# Changing a minibinder against a Lentzea LuxR-family protein

The target was a LuxR-family regulatory protein from Lentzea, possibly just one domain of it. The site was a largely helical surface, faced by the second and third helices of a 78-residue minibinder.

Target sequence: MRELASTTTGLLVLVFAAHAEALVRHDPAGLAEVASRFEEAGFLLHAAEAAAESGDRVLFGQLIGACEGARTPALARTSLVPLTQREREVAVLAARGLTNRRIAESLVILVRTVDNHLSHAYAKLGIATRGELVPLFADDLAGRG

Starting binder: MSPEEILEIARRIYERFRELSSDDSAEALLRLLRELTRVLVEFEKQPLSDEEYEEINDAFMTVYIPIYRRILRIVRSR

A model of the two together, with the target as the first chain:
Amino acid sequence: MRELASTTTGLLVLVFAAHAEALVRHDPAGLAEVASRFEEAGFLLHAAEAAAESGDRVLFGQLIGACEGARTPALARTSLVPLTQREREVAVLAARGLTNRRIAESLVILVRTVDNHLSHAYAKLGIATRGELVPLFADDLAGRG
Amino acid sequence: MSPEEILEIARRIYERFRELSSDDSAEALLRLLRELTRVLVEFEKQPLSDEEYEEINDAFMTVYIPIYRRILRIVRSR
Repeated sequence: MRELASTTTGLLVLVFAAHAEALVRHDPAGLAEVASRFEEAGFLLHAAEAAAESGDRVLFGQLIGACEGARTPALARTSLVPLTQREREVAVLAARGLTNRRIAESLVILVRTVDNHLSHAYAKLGIATRGELVPLFADDLAGRG
Repeated sequence: MSPEEILEIARRIYERFRELSSDDSAEALLRLLRELTRVLVEFEKQPLSDEEYEEINDAFMTVYIPIYRRILRIVRSR
């Protein structure tokens, strides 16, 4: 099992699994821990939700402050932190139909790094398939030409 | 475990997920999520090509995220 320095889908999936577990079991301490893990991964809205579920009002207040720009009605509908620059670059190329190998070659990074960026992007966007990227990035695809 | 066996497991879990109705418990969905998590951890240990890794990872996330989100909806609606 790899360290939390953590560019792998396996580590992110563990956070999602822990979140679901803590919710089903009504585990406030587990929810607070999950909130910290989501915060570390850059999933600030997920972190705030887990903190609210934990009942830790201090943690929730701190996380909501960090999410201030994400509370607009448009961002509230997504329930997601915006993509990082690298996540967006990978997502746009995936939406254009490039395989992860071709994306990795284009960006001069490892394929497993591409996989991690896509997994983070999917989770942040609330989607499950590569095809769902296309309508989300229509402006970028149209800008090609 | 071969890449084909791993993908078949993901597909079967997705079929089980799709057969669950909205009245199934969050516990049933959590069991599916745990099963996927366990397989994904084992998948990370396999000596896979980059192409095999990509295919399997995409297949798993396609199944994982909907299950996770359904659990959240159920618990949050209580």

All structures and binding effects here were computed, so treat them as plausible guesses rather than measurements. A script chose the changes, always in the binder. Each variant was built on the best design so far, the baseline, and its changes were kept only if it was predicted to do better.

## E27R and Y68Q

Binder Glu27 grazed target Val24, while Tyr68 lay against target Phe16 and His19 and hydrogen-bonded to the histidine. The pair was predicted to worsen binding greatly. The variant could not be placed reliably, so its contacts were unknown. Losing the aromatic ring was a plausible cause, though Arg27 may have contributed.

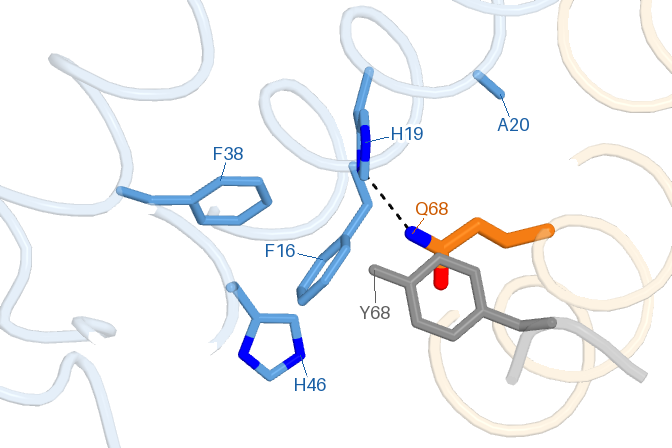
Y68Q near target Phe16, His19 and Ala20, with the old side chain gray, the new one orange and target residues blue. Each close-up shows one of several predicted models, with close polar atoms joined by dashes; the text goes by what most predictions agree on, which may be fewer bonds.

## E51P and R69K

Binder Glu51 had no steady partner, and Arg69 brushed target Gly126. The predicted effect was about neutral. The pose shifted and neither new residue held a contact, suggesting that little depended on these side chains.

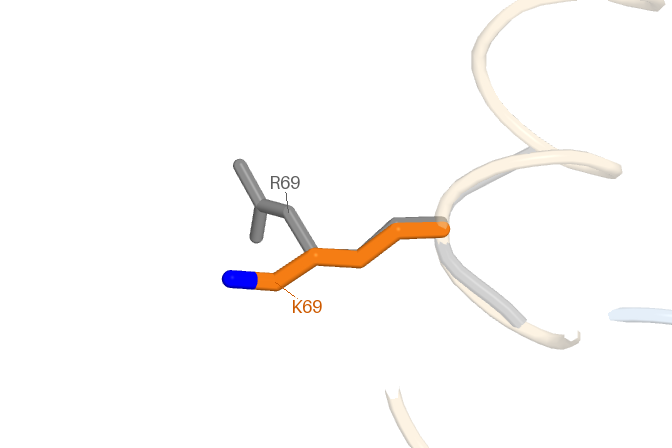
R69K, with the old binder overlaid on the new pose and no target residue close enough to draw.

## L48F and N57D

Binder Leu48, in a loop, had no lasting contact, and Asn57 just reached target Thr9. The computed verdict was inconsequential. In a shifted pose, Phe48 made a backbone hydrogen bond to target Arg2, while Asp57 still only skimmed Thr9.

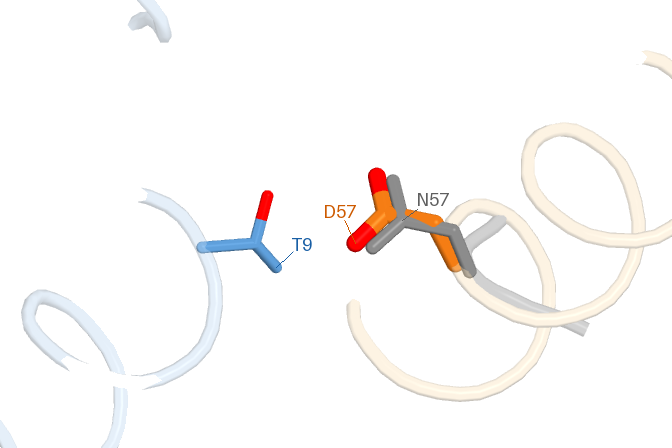
N57D beside target Thr9, with the old binder overlaid on the new pose.

## L48R and R76Y

Binder Leu48 had no regular partner, whereas Arg76 formed salt bridges with target Glu49 and Glu53. These changes were expected to weaken binding. Arg48 found no partner, and Tyr76 merely rested against Glu53. Binder Arg78 gained a hydrogen bond to target His26, but Val75 lost target Val24. Removing a positive charge from an acidic patch was the likely cost.

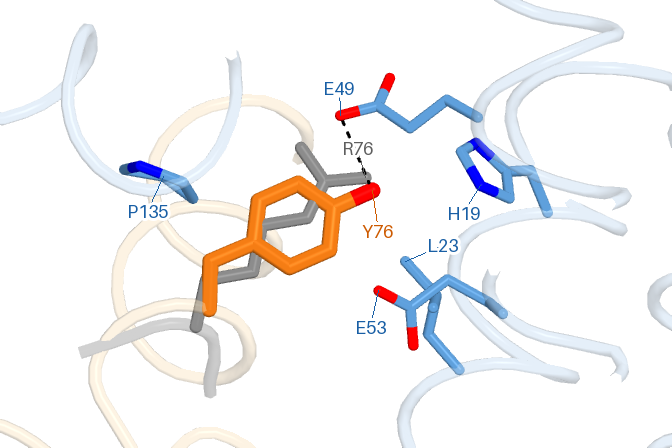
R76Y near target Glu49 and Glu53, with the old binder overlaid on the new pose.

## D58F and I71S

Binder Asp58 made no steady contact, and Ile71 covered target Ala20. The modelled effect was strongly unfavorable, and no trustworthy pose emerged. Serine may have left a hydrophobic spot uncovered, but the added phenylalanine could also have been responsible.

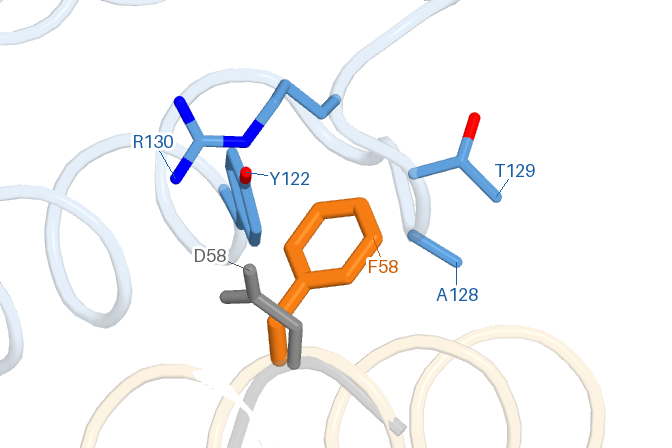
D58F near target Tyr122, Ala128, Thr129 and Arg130, with the variant overlaid on the earlier pose.

## F43Y and M61F

Binder Phe43 had no stable target contact, and Met61 leaned on target Thr9. The predicted verdict was beneficial, making this the new baseline. Tyr43 remained uninvolved, while Phe61 met target Val81, Ala123 and Lys124 in a shifted pose. Binder Val41 gained target Leu14, Phe60 gained Val13, and Tyr64 hydrogen-bonded to the target's Ala17 backbone. The ring at 61 probably helped reseat the binder, although it was not tested alone.

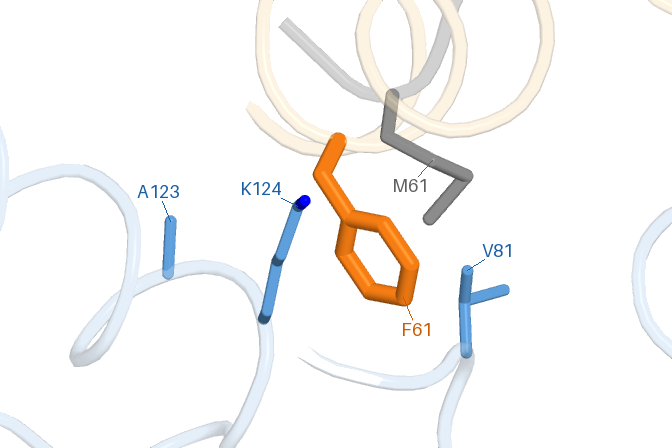
M61F with target Val81, Ala123 and Lys124, with the old binder overlaid on the new pose.

## E27V and L48E

Binder Glu27 now sat against target Val24, and Leu48 still had no partner. This combination was predicted to worsen binding. Val27 hardly reached Val24, perhaps because it was shorter, and Glu48 held no contact. The pose moved, and a new hydrogen bond from binder Arg69 to the target's Gly126 backbone evidently did not compensate.

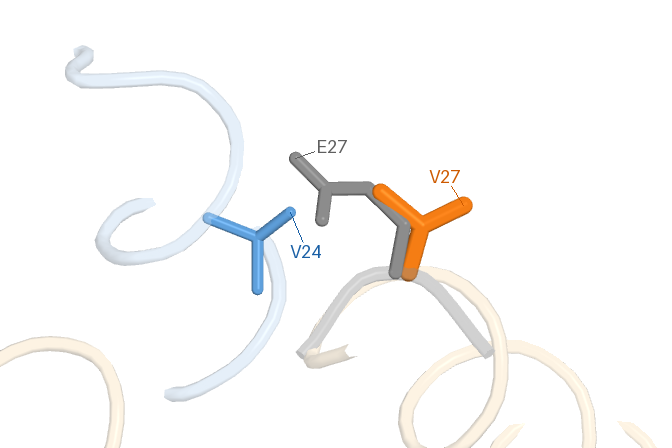
E27V beside target Val24, with the old binder overlaid on the new pose.

## N57D and Y64S

Binder Asn57 grazed target Thr9 and Val81. Tyr64 contacted target Val13 and hydrogen-bonded to the backbone at Val13 and Ala17. The computed effect was favorable, and both changes joined the baseline.

Asp57 formed a salt bridge with target Arg2 and settled against Thr9, while Ser64 kept the Val13 contact. The pose shifted: binder Leu33, Thr37 and Leu40 gained target Ala17, Leu14 and Gly10, respectively, as Thr37 and Phe60 left Val13 and Val41 left Leu14. N57D had appeared in a neutral pair earlier, so its value may have depended on the smaller residue at 64 or the altered pose.

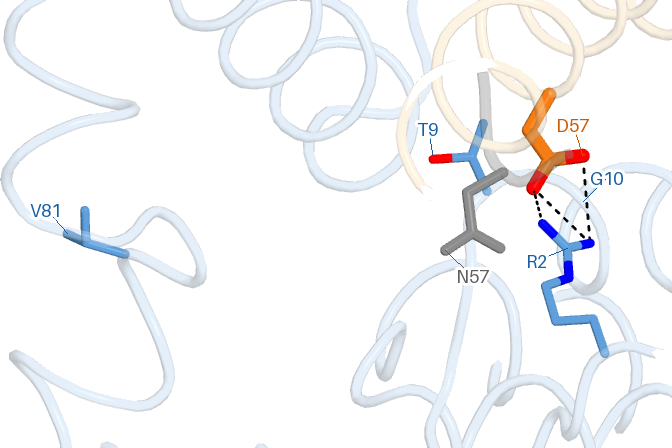
N57D among target Arg2, Thr9, Gly10 and Val81.

## Y53Q and I65Y

Binder Tyr53 lay against target Arg2, and Ile65 against Ala128. The verdict was little predicted change. Gln53 only brushed target Ser6, but Tyr65 reached target Phe16, Tyr122 and Ala123 and hydrogen-bonded to the backbone at Tyr122 and Ile127. Binder Asp58 and Phe61 also gained target Asn116 and His120. These gains may have been offset as binder Glu44 and Asp57 lost their bridges to Arg2 and Ser64 left Val13.

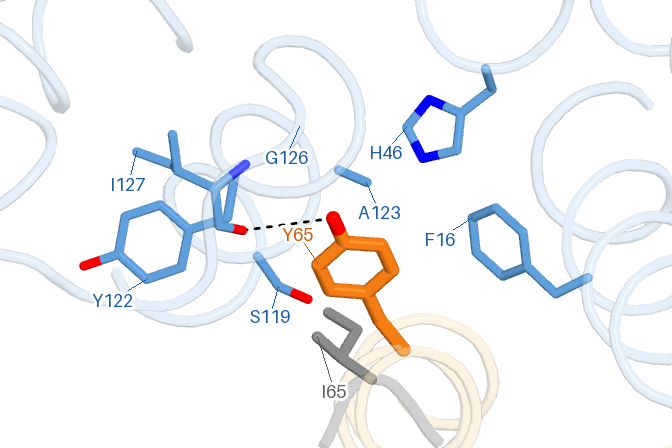
I65Y near target Phe16, Tyr122, Ala123 and Ile127.

## F61L and S64M

Binder Phe61 now covered target Thr9, Leu12, Val13, Phe16 and Ser119, while Ser64 touched Val13. The pair was expected to leave binding much as it was. Leu61 kept only Thr9 and Val13, but Met64 spanned Val13 and Phe16, perhaps filling in for the missing ring.

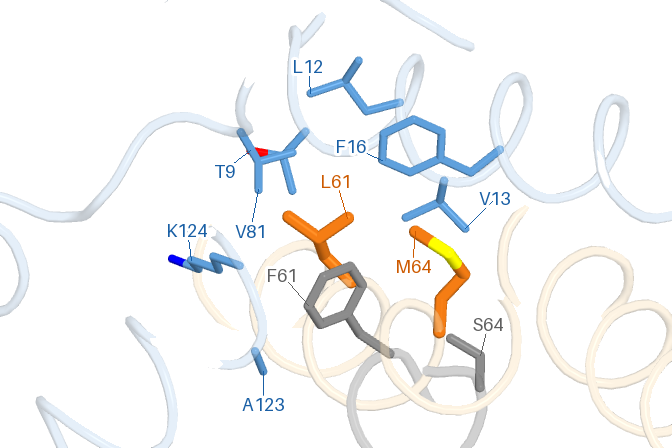
F61L and S64M near target Thr9, Leu12, Val13 and Phe16.

## F60W and L72V

Binder Phe60 skimmed target Val13, and Leu72 contacted His19, Ala20 and Leu23. The predicted effect was unfavorable. Trp60 added no real contact, and Val72 retained only Leu23. Binder Glu44, Tyr53 and Asp57 also lost target Arg2. Valine's shorter reach and lower helix propensity were possible reasons.

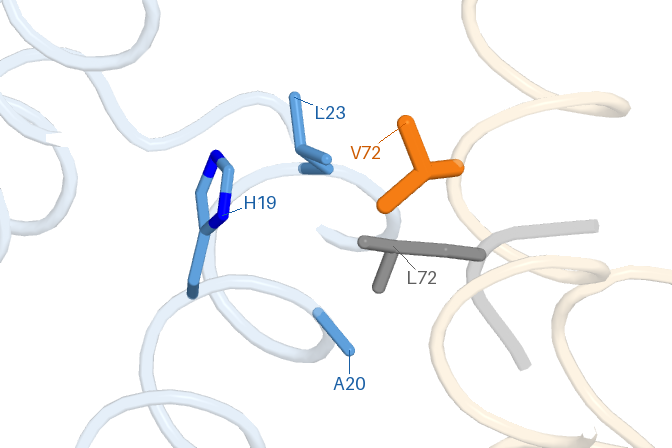
L72V near target His19, Ala20 and Leu23.

## E51K and F61M

Binder Glu51 had no steady partner, while Phe61 occupied the target patch around Val13 and Phe16. The modelled verdict was essentially a tie. Lys51 stayed uninvolved, and Met61 kept target Thr9, Leu12, Val13 and Phe16, missing only Ser119. In this pose, a flexible hydrophobic chain apparently served about as well as phenylalanine.

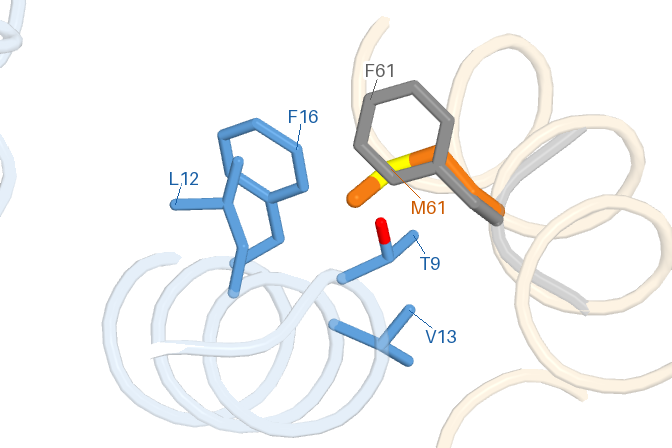
F61M with target Thr9, Leu12, Val13 and Phe16, with the old binder overlaid on the new pose.

## T37F and V75Q

Binder Thr37 rested on target Leu14, and Val75 on Leu23 and Val24. These changes were predicted to weaken binding substantially. Both new residues kept those partners, and Gln75 added a hydrogen bond to the Leu23 backbone. The pose shifted, with binder Glu27 bridging to target Arg25, but Asp57 lost its bridge to Arg2 and Phe61 left Val13. Bulk at 37 or polarity at 75 may have unsettled the fit.

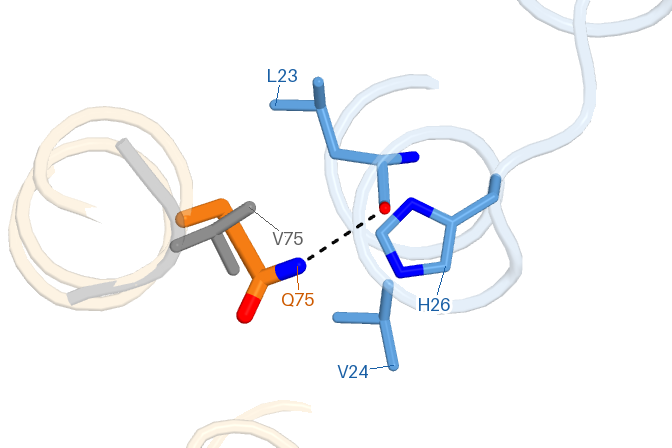
V75Q near target Leu23, Val24 and His26.

## T37H and D57S

Binder Thr37 contacted target Leu14, while Asp57 bridged to Arg2 and touched Thr9. The computed effect was very unfavorable. His37 kept Leu14 and Ser57 kept Thr9, but the salt bridge vanished. Binder Tyr53 also left Arg2, while Pro66 gained target Ala128. The lost charge may have mattered, though a ring at 37 had now accompanied another large drop.

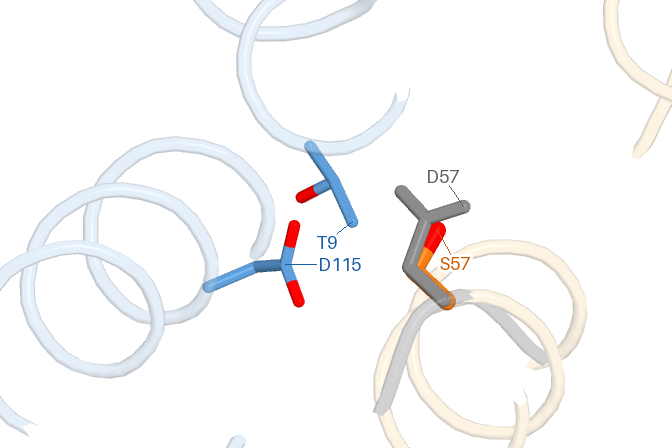
D57S near target Thr9 and Asp115, with the old binder overlaid on the new pose.

## Y53Q and F61W

Binder Tyr53 touched target Arg2, and Phe61 covered Thr9, Leu12, Val13, Phe16 and Ser119. The predicted verdict was an improvement, so both changes entered the baseline.

Gln53 held no contact. Trp61 kept the hydrophobic patch, extended to target Ala123 and hydrogen-bonded to Ser119. The gain came even though binder Glu44 and Asp57 lost their Arg2 bridges and Ser64 lost Val13. Tryptophan's broad ring and NH donor offered a plausible explanation, but its effect was not separated from Y53Q.

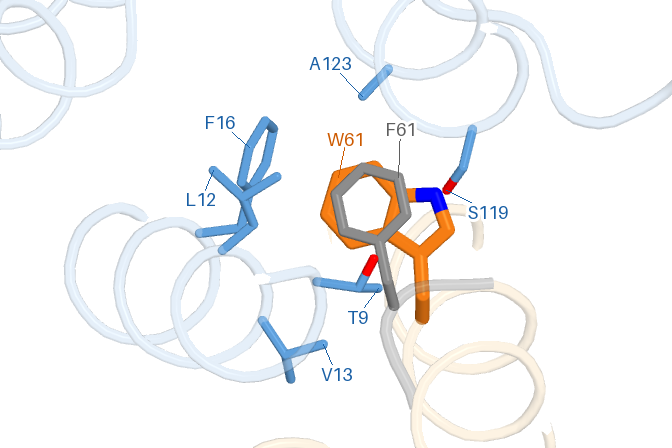
F61W among target Thr9, Leu12, Val13, Phe16, Ser119 and Ala123.

## S64D and R69V

Binder Ser64 grazed target Val13, and Arg69 brushed the target loop from Gly126 to Ala128. The pair was expected to worsen binding sharply. Asp64 lay at the edge of Val13 and Phe16, and Val69 had no partner. In the shifted pose, binder Thr62, Ile65 and Val75 gained contacts, but Glu27, Trp61 and Leu72 lost target Val24, Ala123 and Ala20, respectively. A charge beside hydrophobic residues was a likely liability, since uncharged serine and methionine had been tolerated there.

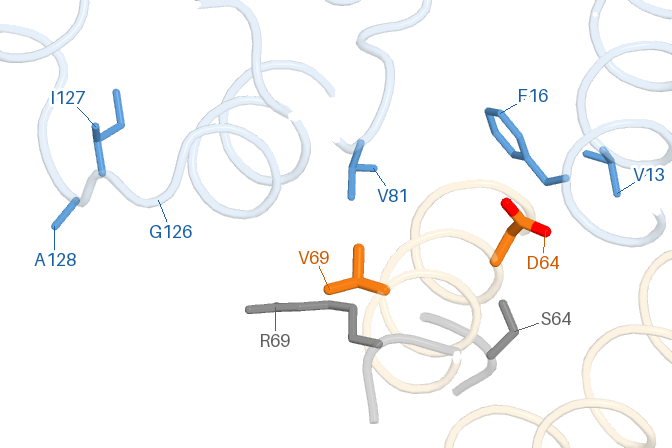
R69V and S64D near target Val13, Phe16, Gly126, Ile127 and Ala128.

## L30M and Y68L

Binder Leu30 contacted target Ala20, Glu21 and Val24, while Tyr68 engaged Phe16 and His19. The modelled effect was a large loss of binding. Met30 preserved its partners, but Leu68 kept only Phe16 and gave up the His19 hydrogen bond. Binder Ile65 and Leu72 also lost packing, despite gains at Val41 and Val75. Together with the Y68Q variant, this suggested that both tyrosine's ring and its hydroxyl were useful.

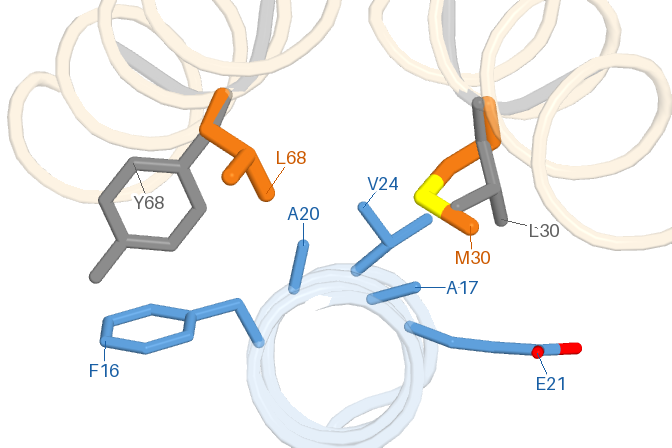
L30M and Y68L near target Phe16, Ala17, Ala20, Glu21 and Val24, with the old binder overlaid on the new pose.

## R34A and W61F

Binder Arg34 bridged to target Glu21, though it also sat near the like-charged Arg25. Trp61 covered the patch from target Thr9 to Phe16 and reached Ser119 and Ala123. The predicted verdict was detrimental. Ala34 touched nothing steadily, Phe61 missed Ser119 and Ala123, and binder Glu27 left target Val24. Either the lost bridge or the smaller ring could have accounted for the decline.

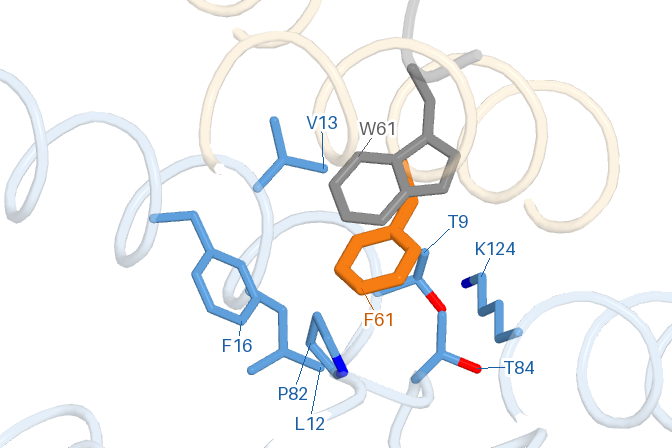
W61F near target Thr9, Leu12, Val13 and Phe16.

## D57N and I71V

Binder Asp57 rested against target Thr9, and Ile71 against Ala20. These conservative changes were predicted to make binding far worse. Both kept their partners. Binder Glu27 traded target Val24 for a bridge to Arg25, and Leu72 lost Ala20. Thinner coverage of Ala20 may have contributed, but the contacts did not explain so large a drop.

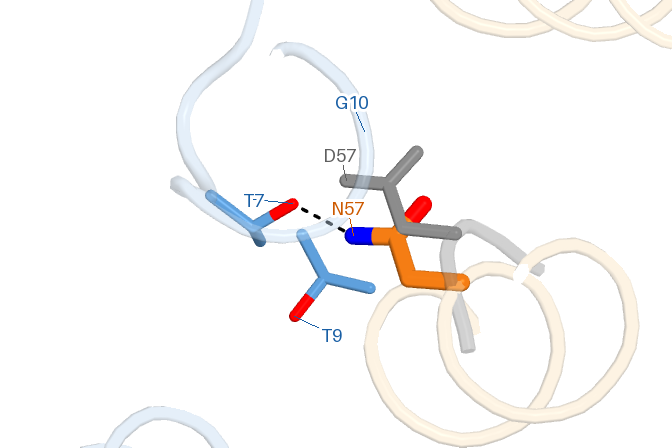
D57N near target Thr7, Thr9 and Gly10.

## The final design

The best design was the baseline established by Y53Q and F61W. Relative to the start, it carried F43Y, Y53Q, N57D, M61W and Y64S. It was predicted to bind far better, with a confidently modelled interface.

Final binder: MSPEEILEIARRIYERFRELSSDDSAEALLRLLRELTRVLVEYEKQPLSDEEQEEIDDAFWTVSIPIYRRILRIVRSR

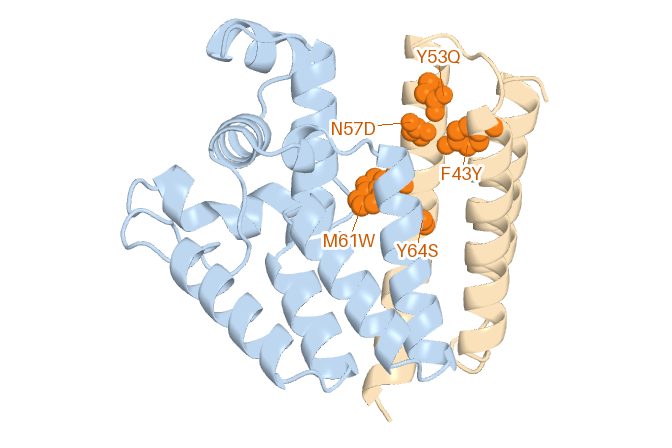
The final complex, with the target pale blue, the binder pale orange and side chains that differ from the start shown as orange spheres.

## What this target wanted from a binder

The predictions favored broad hydrophobic coverage of the target helix from Thr9 to Val24. Binder Trp61 filled the patch around target Val13 and Phe16 and hydrogen-bonded to Ser119, while Tyr68 engaged Phe16 and His19. Binder Leu30, Leu33, Leu40, Ile65, Ile71, Leu72 and Val75 supplied the surrounding nonpolar surface. The favored design also had a compact threonine at 37, an uncharged serine at 64 and an aspartate at 57 against target Thr9.

At the edges, the predictions favored complementary charges: binder Arg34 with target Glu21, Arg76 with Glu49 and Glu53, and Glu54 with Arg112. Bridges to target Arg2 appeared dispensable.

They argued against replacing binder Tyr68, shortening Ile71 or Leu72, putting a ring at 37 or a charge at 64, and removing either bridging arginine. Since every variant combined two changes, these remained inferences about individual positions.